An antibody approaching this site has to satisfy two kinds of surface at once: loops rich in acidic groups, and a neighboring nonpolar patch built from methionine, leucine and phenylalanine. Burying the patch can be rewarding, but any polar group covered along the way needs a partner to replace its water.

The target is a response regulatory domain-containing protein from Alphaproteobacteria: MSMILVVDDDPTVRMIAAEILTTAGHQVIEAADGDEALTLVAANAFDLVVLDMLMPNKDGLETIVELRRARPQIRILAISSGGRMDASQLLRMALVFGADETMAKPLRSEAFSEAVSRLLSRAGVEPDPKSVAAELSAAPGVRGRSF

The starting antibody Fv is: VH: EVQLVQSGAEVKKPGASVKVSCKASGYRIRLSIMYWVRQAPGQGLEWIGEIFRVIDVTNFNEKFKSRATLTVDTSTSTAYLELSSLRSEDTAVYYCARGSGFRYWGQGTLVTVSS VL: DIQMTQSPSSLSASVGDRVTITCKASQNINSKLAWFQQKPGKAPKGLIRSASTLQSGVPSRFSGSGSGTDFTLTISSLQPEDFATYYCQQDKSSPLTFGQGTKVEIK

A model of the two together, with the target as the first chain:
């Protein structure tokens, strides 16, 4: 059982996400934008934030930056349908700014539950150095640096 | 506190260009979408386009795409709309607005195009 | 393009009246609809986002409802400061489009 914050300006998305997570035995608090989310995070200990990238008042990227400054250990699942913006570009930038995983909307129950379980079980886990080294050695310039 | 302060009114002749500025404070301008909207006298609102500097995305209403340029100068926290090949139909108040949901708006810049 | 049609284009009302403005989208926009208030000579002011979410600082007499193609803005008890023009706007797809506006005038 974990405390999860769901941040999305779409009340239908919040309701669907909350239903899935509550059925899995988690406590869920909802926020409609990044400002509300940061207020709640200042007052509560959350294990995971599910965060929409395009929101009024404070966008998801700015929210990720402030979450990482305020709560370095919090897990962040960034979500986006993209709409007018390319979802893949937004979600890539979410990872650059410190999201732990990304997922495109619409949220599918089994994939969403699995991602949440994975993030909650990995809290505080650093990247595997062996995995990173393997990806770097596939690039020509990185291959020249022997360890 | 988020504030958007726009440049002053402009009078232009047909065929000229105009560059409207929007100085942002109270947030990181490159991490939020900046929208541009205009309103002709006595008319409704028309979306011109948007810029999201951090991912280098600019989207335009097709109507303006060939004549409009959107930029952001992060060092001065200022967004710019440049509109070229002006016509009398371009006479309007031009607004910048911030973020999804358009909560914060600049005060508007009147651009008058007359011969 | 998604066309947004507001009804009525204008109305006259008295302080204390319940006012209802409708907005119809030419295609399904889910809940990607916002409402704005504009007074003469001023920039628009956001009232409602995502069809029904009240913007911070907006009085509770304002409410929004609907999804899909049919949306409603309601002012439960009209106040003197509410005489203005109201716009709906979709942000589902480009180009972003606004309704033509509904002017609310004192009777």
């Amino acid at each position: 059982m974990s405390m999860i914050l769901v941040v999305d300006d779409d009340p239908t998305v919040r309701m669907i996400a909350a239903e899935i997570l509550t059925t899995a035995g988690h406590q869920v608090i909802e926020a409609a934008d990044g400002d509300e989310a940061l207020t709640l995070v200042a007052a509560n200990a959350f294990d995971l934030v599910v965060l929409d990238m395009l929101m009024p008042n404070k966008d998801g990227l700015e929210t990720i930056v402030e979450l990482r400054r305020a709560r370095p250990q919090i897990r962040i699942l960034a979500i986006s349908s993209g709409g007018r913006m390319d979802a893949s570009q937004l979600l890539r930038m979410a990872l650059v700014f410190g999201a732990d995983e990304t997922m495109a909307k619409p949220l599918r129950s089994e994939a969403f539950s699995e991602a949440v379980s994975r993030l909650l079980s990995r809290a505080g886990v650093e990247p595997d150095p062996k995995s990173v080294a393997a990806e770097l050695s596939a690039a020509p310039g990185v291959r020249g640096r022997s360890f | 506190e988020v504030q958007l302060v726009q440049s002053g009114a402009e009078v232009k002749k047909p065929g000229a260009s105009v560059k409207v500025s929007c100085k942002a404070s109270g947030y990181r301008i490159r991490l939020s979408i900046m929208y541009w909207v205009r309103q002709a006298p006595g008319q409704g609102l028309e979306w011109i386009g948007e810029i999201f500097r951090v991912i280098d995305v600019t989207n335009f209403n097709e109507k303006f795409k060939s004549r409009a340029t959107l930029t952001v100068d992060t060092s001065t926290s200022t967004a710019y709309l440049e509109l070229s090949s002006l016509r009398s139909e371009d006479t309007a108040v031009y607004y910048c607005a911030r973020g999804s949901g358009f909560r914060y708006w600049g005060q508007g810049t009147l651009v008058t195009v007359s011969s | 393009d998604i066309q947004m049609t507001q009804s009525p284009s204008s109305l006259s009302a008295s302080v204390g009246d319940r006012v209802t403005i409708t907005c119809k989208a030419s295609q399904n926009i889910n809940s990607k609809l916002a409402w704005f208030q504009q007074k003469p000579g001023k920039a628009p002011k956001g009232l409602i986002r995502s069809a029904s979410t009240l913007q911070s600082g907006v009085p509770s007499r304002f409410s929004g409802s609907g999804s899909g193609t049919d949306f409603t803005l309601t002012i439960s008890s009209l106040q003197p400061e509410d005489f203005a023009t109201y716009y709906c706007q979709q942000d589902k797809s480009s180009p972003l489009t606004f309704g033509q506006g509904t002017k609310v005038e004192i009777k």

None of these antibodies has been made or assayed; all structures and binding effects are computed. Numbering runs sequentially along each chain. Each candidate is compared with the template, the best design so far.

The first candidate, heavy-chain Ser32 to Leu, is predicted to bind worse. Serine hydrogen-bonds to target Asp59, which a leucine side chain cannot do. The variant has no reliable pose, so its contacts are unknown.

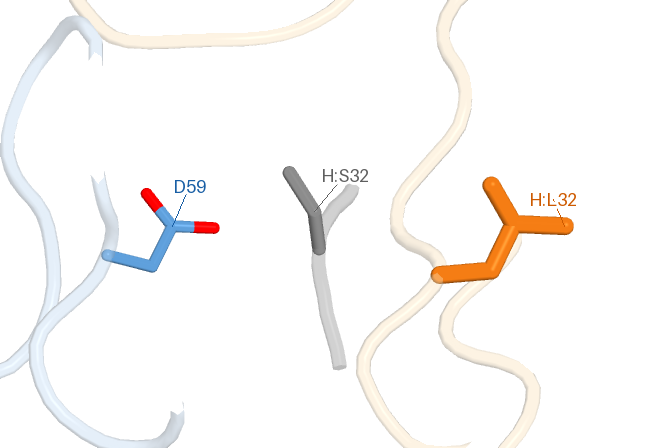
Heavy-chain Ser32 to Leu, overlaid on the template's pose near target Asp59, with the old side chain gray, the new one orange and target residues blue. Throughout, dashed lines are the polar contacts of just the one model drawn; the text follows the consensus of the predictions, so the two can differ.

After heavy-chain Gly99 to Asn, the model shows a gain in affinity. Glycine makes no steady contact, whereas asparagine packs against target Asn57 and hydrogen-bonds to its backbone, plausibly anchoring CDR-H3. Light-chain Arg49 and Gln55 also gain polar contacts, although heavy-chain Ser32 loses its bond. This becomes the template.

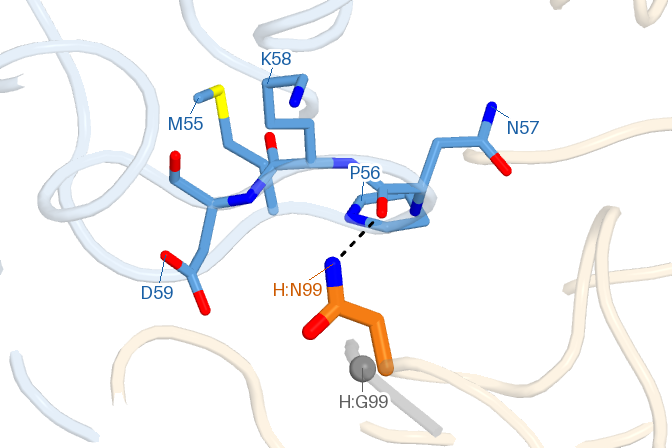
Heavy-chain Gly99 to Asn beside target residues Met55 through Asp59.

With heavy-chain Val57 to Trp and Ser100 to Trp, predicted affinity falls sharply. The original residues rest on target Met85 and Pro56, respectively. Two large rings may not fit there, but no dependable pose emerges to test that idea.

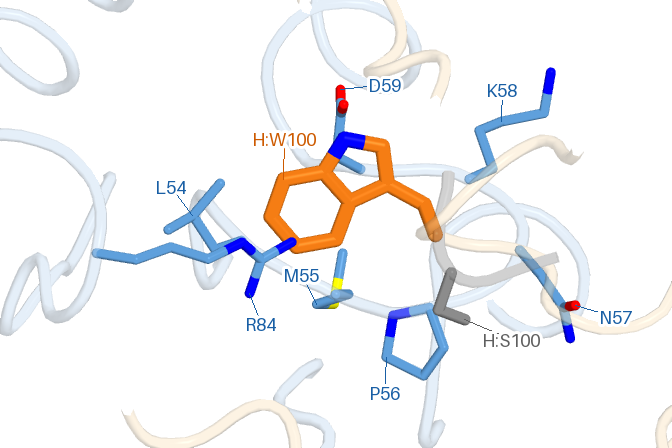
Heavy-chain Ser100 to Trp, overlaid on the template's pose near target Leu54 through Asp59.

Trying heavy-chain Arg30 to Phe with Ile55 to Leu raises modelled binding. Arginine only grazes target Phe97, while phenylalanine reaches Gly141 and Val142 in the target's tail. In CDR-H2, leucine keeps isoleucine's contact with target Met93, adds Gln89 and Leu90, and bonds to Gln89 through its own backbone. Either replacement could be responsible, and both are kept.

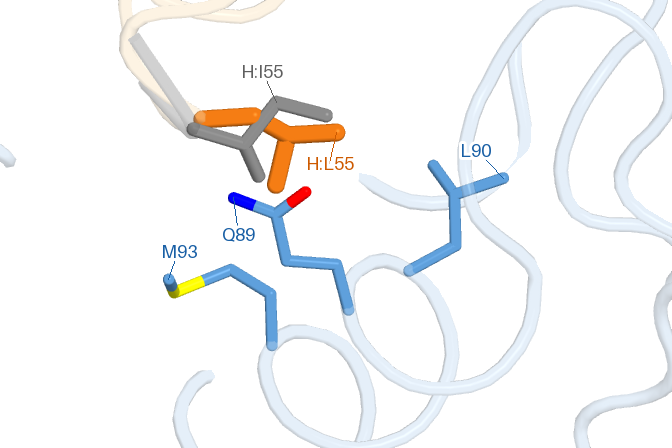
Heavy-chain Ile55 to Leu near target Gln89, Leu90 and Met93, with the old binder overlaid on the new pose.

Versus the template, heavy-chain Arg103 to Lys is probably an equally good binder. A salt bridge to target Asp35 gives way to packing on Asn57, suggesting that the bridge is replaceable. The template keeps arginine.

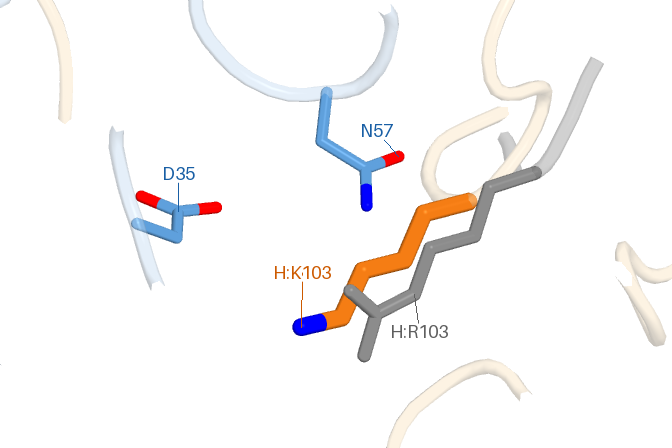
Heavy-chain Arg103 to Lys with target Asp35 and Asn57.

Heavy-chain Arg53 to Thr with Val54 to Met is expected to weaken binding. Neither residue at 53 touches the target steadily. Methionine keeps valine's contact with target Phe97 but trades Met93 for Ala139, perhaps fitting the patch less snugly. The pair is dropped.

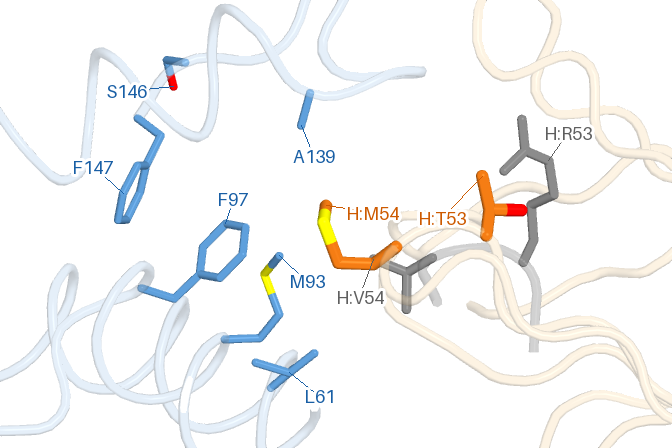
Heavy-chain Arg53 to Thr and Val54 to Met near target Met93, Phe97 and Ala139.

After heavy-chain Ser32 to Gly, the prediction is a loss in affinity. Serine now merely brushes target Asp59 and Glu62, and glycine only Asp59; light-chain Ser50 also loses a bond to the backbone of target Asp9. These contacts explain little, but with leucine also unfavorable, a small polar residue seems to suit this CDR-H1 position.

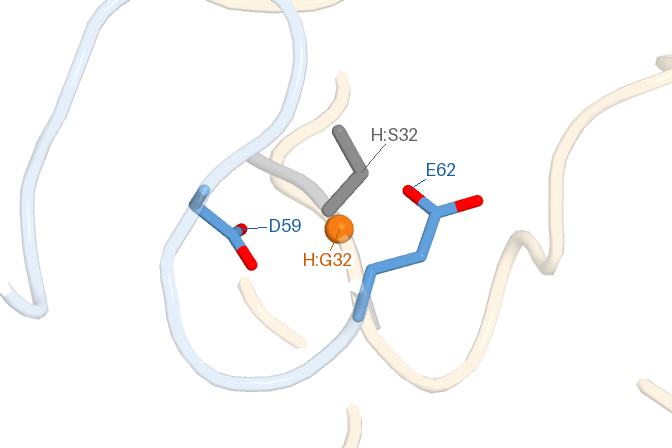
Heavy-chain Ser32 to Gly with target Asp59 and Glu62.

For heavy-chain Phe52 to Tyr with light-chain Ser31 to Tyr, predicted affinity goes up. Heavy-chain Tyr52 stays on target Met85 but leaves Leu61. In CDR-L1, where serine has no lasting contact, tyrosine lies across target Asp9, Asp10 and Pro11. CDR-H3 gains contacts too, so the credit cannot be divided. Both tyrosines enter the template.

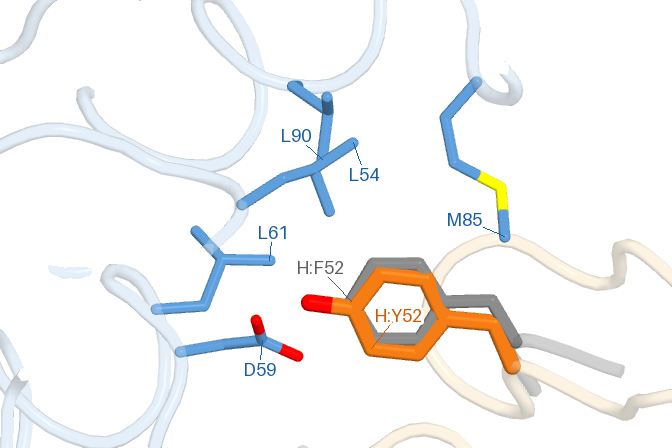
Heavy-chain Phe52 to Tyr near target Asp59, Leu61, Met85 and Leu90.

Trying heavy-chain Leu55 to Asn with light-chain Tyr31 to His lowers modelled binding steeply. Asparagine keeps the backbone bond and the contact with target Met93, but no longer packs on Gln89 or Leu90. Histidine gains a hydrogen bond to target Asp9 and gives up Pro11. Lost nonpolar packing, along with lost CDR-H3 contacts, may outweigh the new bond.

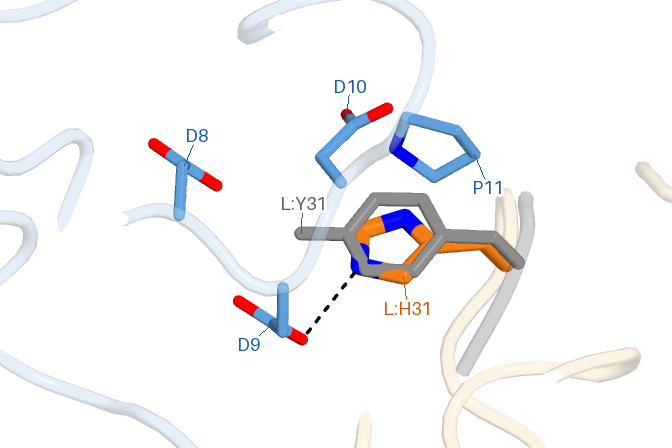
Light-chain Tyr31 to His beside target Asp8 through Pro11.

Against the template, heavy-chain Ile33 to Leu with Val54 to Trp is probably a much weaker binder. Position 33 still packs on target Met85, and tryptophan extends from Phe97 to Met93 and Glu135. However, heavy-chain Leu31 loses target Glu62 and Val65, and heavy-chain Leu55 loses Leu90. The large ring may gain its contacts by displacing its neighbors.

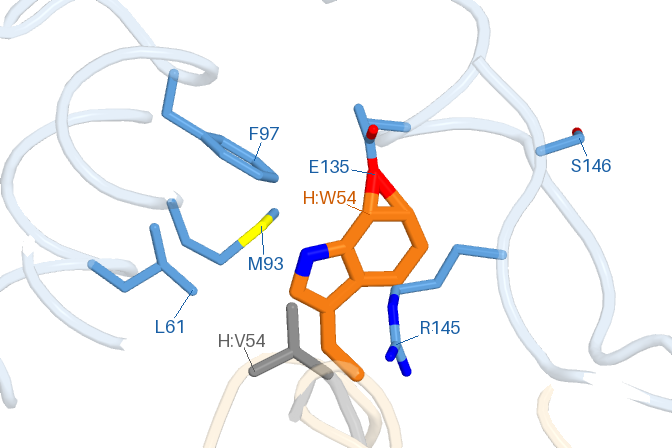
Heavy-chain Val54 to Trp near target Met93, Phe97 and Glu135, with the old binder overlaid on the new pose.

Heavy-chain Tyr52 to Val is predicted to make binding far worse. Valine still touches target Met85, but heavy-chain Val57 no longer does, and heavy-chain Arg103 leaves target Asn57. An aromatic ring here probably supports the surrounding packing.

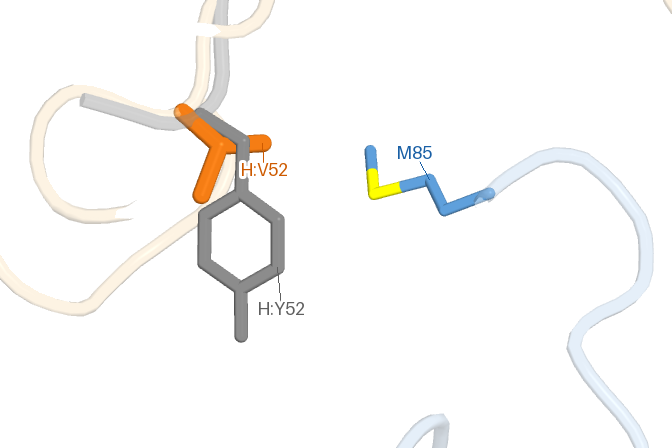
Heavy-chain Tyr52 to Val at target Met85, with the old binder overlaid on the new pose.

After heavy-chain Leu55 to Asp, the model shows a large loss in affinity and cannot settle on a pose. Leucine covers target Gln89, Leu90 and Met93, a largely nonpolar surface where a carboxylate would likely be costly to bury.

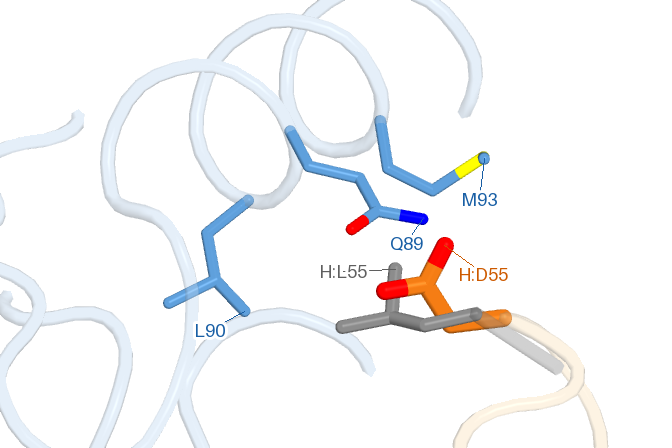
Heavy-chain Leu55 to Asp, overlaid on the template's pose near target Gln89, Leu90 and Met93.

With heavy-chain Asn99 to Ser and Gly101 to Trp, predicted affinity drops far. In the template, asparagine bonds to the backbone of target Met55 and packs on Pro56 and Asn57; serine just skims Asp59. Tryptophan loses even glycine's faint touch on that loop. Heavy-chain Arg98 and Arg103 also release target Asn57, so the pair seems to loosen CDR-H3 as a whole.

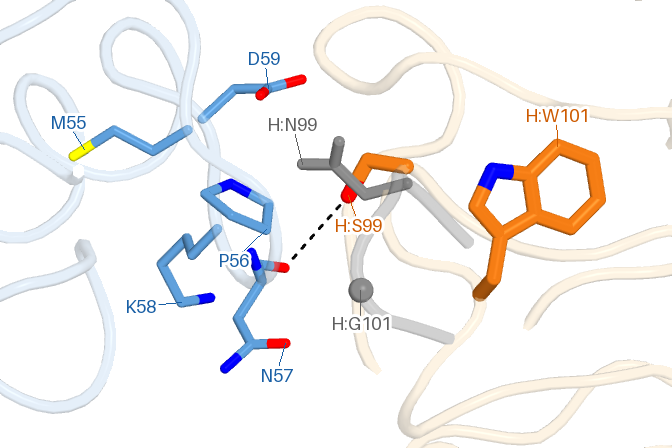
Heavy-chain Asn99 to Ser and Gly101 to Trp beside target Met55 through Asp59.

Trying heavy-chain Phe102 to Leu lifts modelled binding. Phenylalanine makes no steady contact, while leucine packs on target Pro56 and Asn57, perhaps because a smaller, branched side chain can settle closer. Heavy-chain Ser100 now bonds to the Asn57 backbone through its side chain instead of its backbone. Leucine is carried forward.

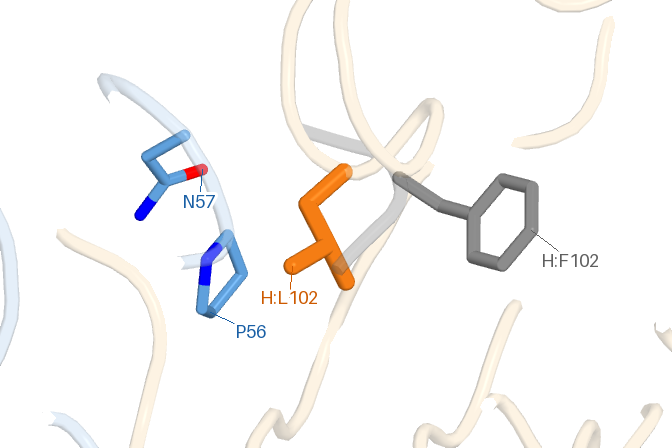
Heavy-chain Phe102 to Leu with target Pro56 and Asn57.

Compared with the template, light-chain Tyr31 to Leu is probably the weaker binder. Leucine keeps target Pro11 but loses Asp9 and Asp10, and light-chain Asp91 and Leu96 let go of target Arg84. Tyrosine's advantage may be that it spans all three residues, which neither leucine nor histidine manages.

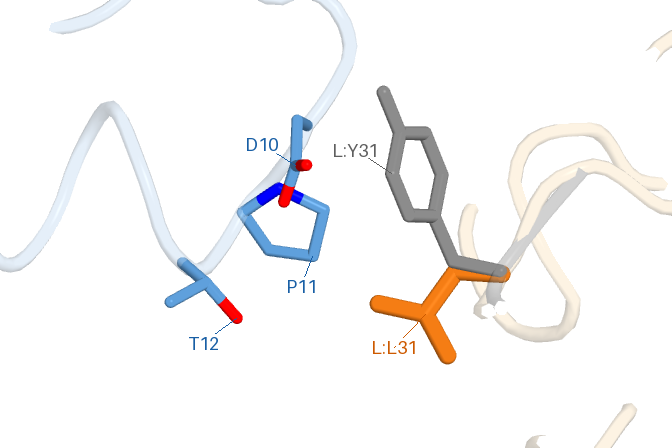
Light-chain Tyr31 to Leu near target Asp10, Pro11 and Thr12, with the old binder overlaid on the new pose.

Heavy-chain Ile33 to His is expected to leave binding about the same. Histidine keeps the packing on target Met85 and, like heavy-chain Asn99, gains a hydrogen bond to Asp59. Heavy-chain Tyr52, which bonds to that aspartate in the current template, loses its bond, so the changes may cancel. Isoleucine stays.

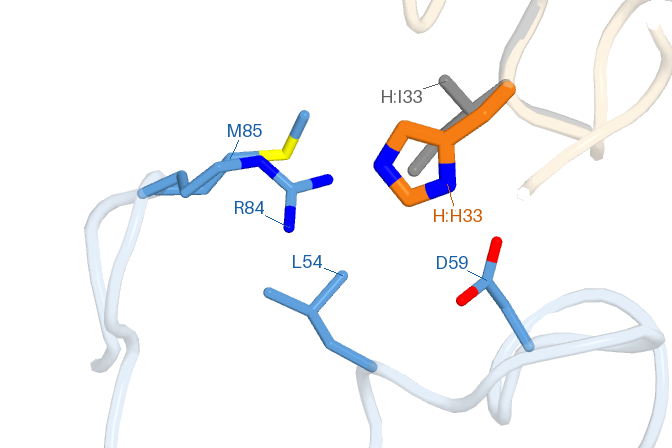
Heavy-chain Ile33 to His near target Asp59, Arg84 and Met85, with the old binder overlaid on the new pose.

The best design overall carries heavy-chain Phe30, Tyr52, Leu55, Asn99 and Leu102, plus light-chain Tyr31. It has a confidently modelled interface and is predicted to bind far better than the start: VH: EVQLVQSGAEVKKPGASVKVSCKASGYRIFLSIMYWVRQAPGQGLEWIGEIYRVLDVTNFNEKFKSRATLTVDTSTSTAYLELSSLRSEDTAVYYCARNSGLRYWGQGTLVTVSS VL: DIQMTQSPSSLSASVGDRVTITCKASQNINYKLAWFQQKPGKAPKGLIRSASTLQSGVPSRFSGSGSGTDFTLTISSLQPEDFATYYCQQDKSSPLTFGQGTKVEIK

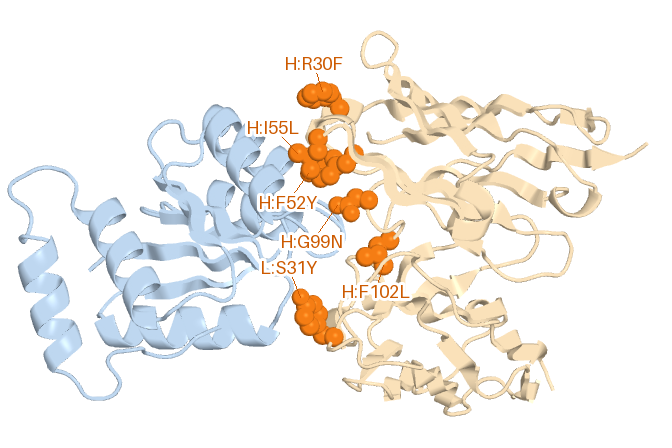
The final complex, with the target pale blue, the binder pale orange and side chains that differ from the start as orange spheres.

On the target's nonpolar patch, from Met85 to Phe97, the predictions favor an aromatic ring at heavy-chain 52, leucine at 55 and compact valines at 54 and 57. Along target Met55 to Asn57, they favor heavy-chain Asn99 for backbone hydrogen bonds and Leu102 for close packing. Light-chain 31 suits a tyrosine covering target Asp9 to Pro11, and heavy-chain 32 a small polar serine.

Charge pairs complete the modelled interface, though most were never varied: heavy-chain Glu50 meets target Arg84, heavy-chain Arg98 meets target Glu62, and light-chain Lys32 and Arg49 meet target Asp9, Asp33 and Glu36. The predictions argue against charge at heavy-chain 55 and against shrinking either tyrosine. They also urge caution with tryptophan in CDR-H2 and CDR-H3, where every candidate introducing it fares much worse, though always alongside another replacement.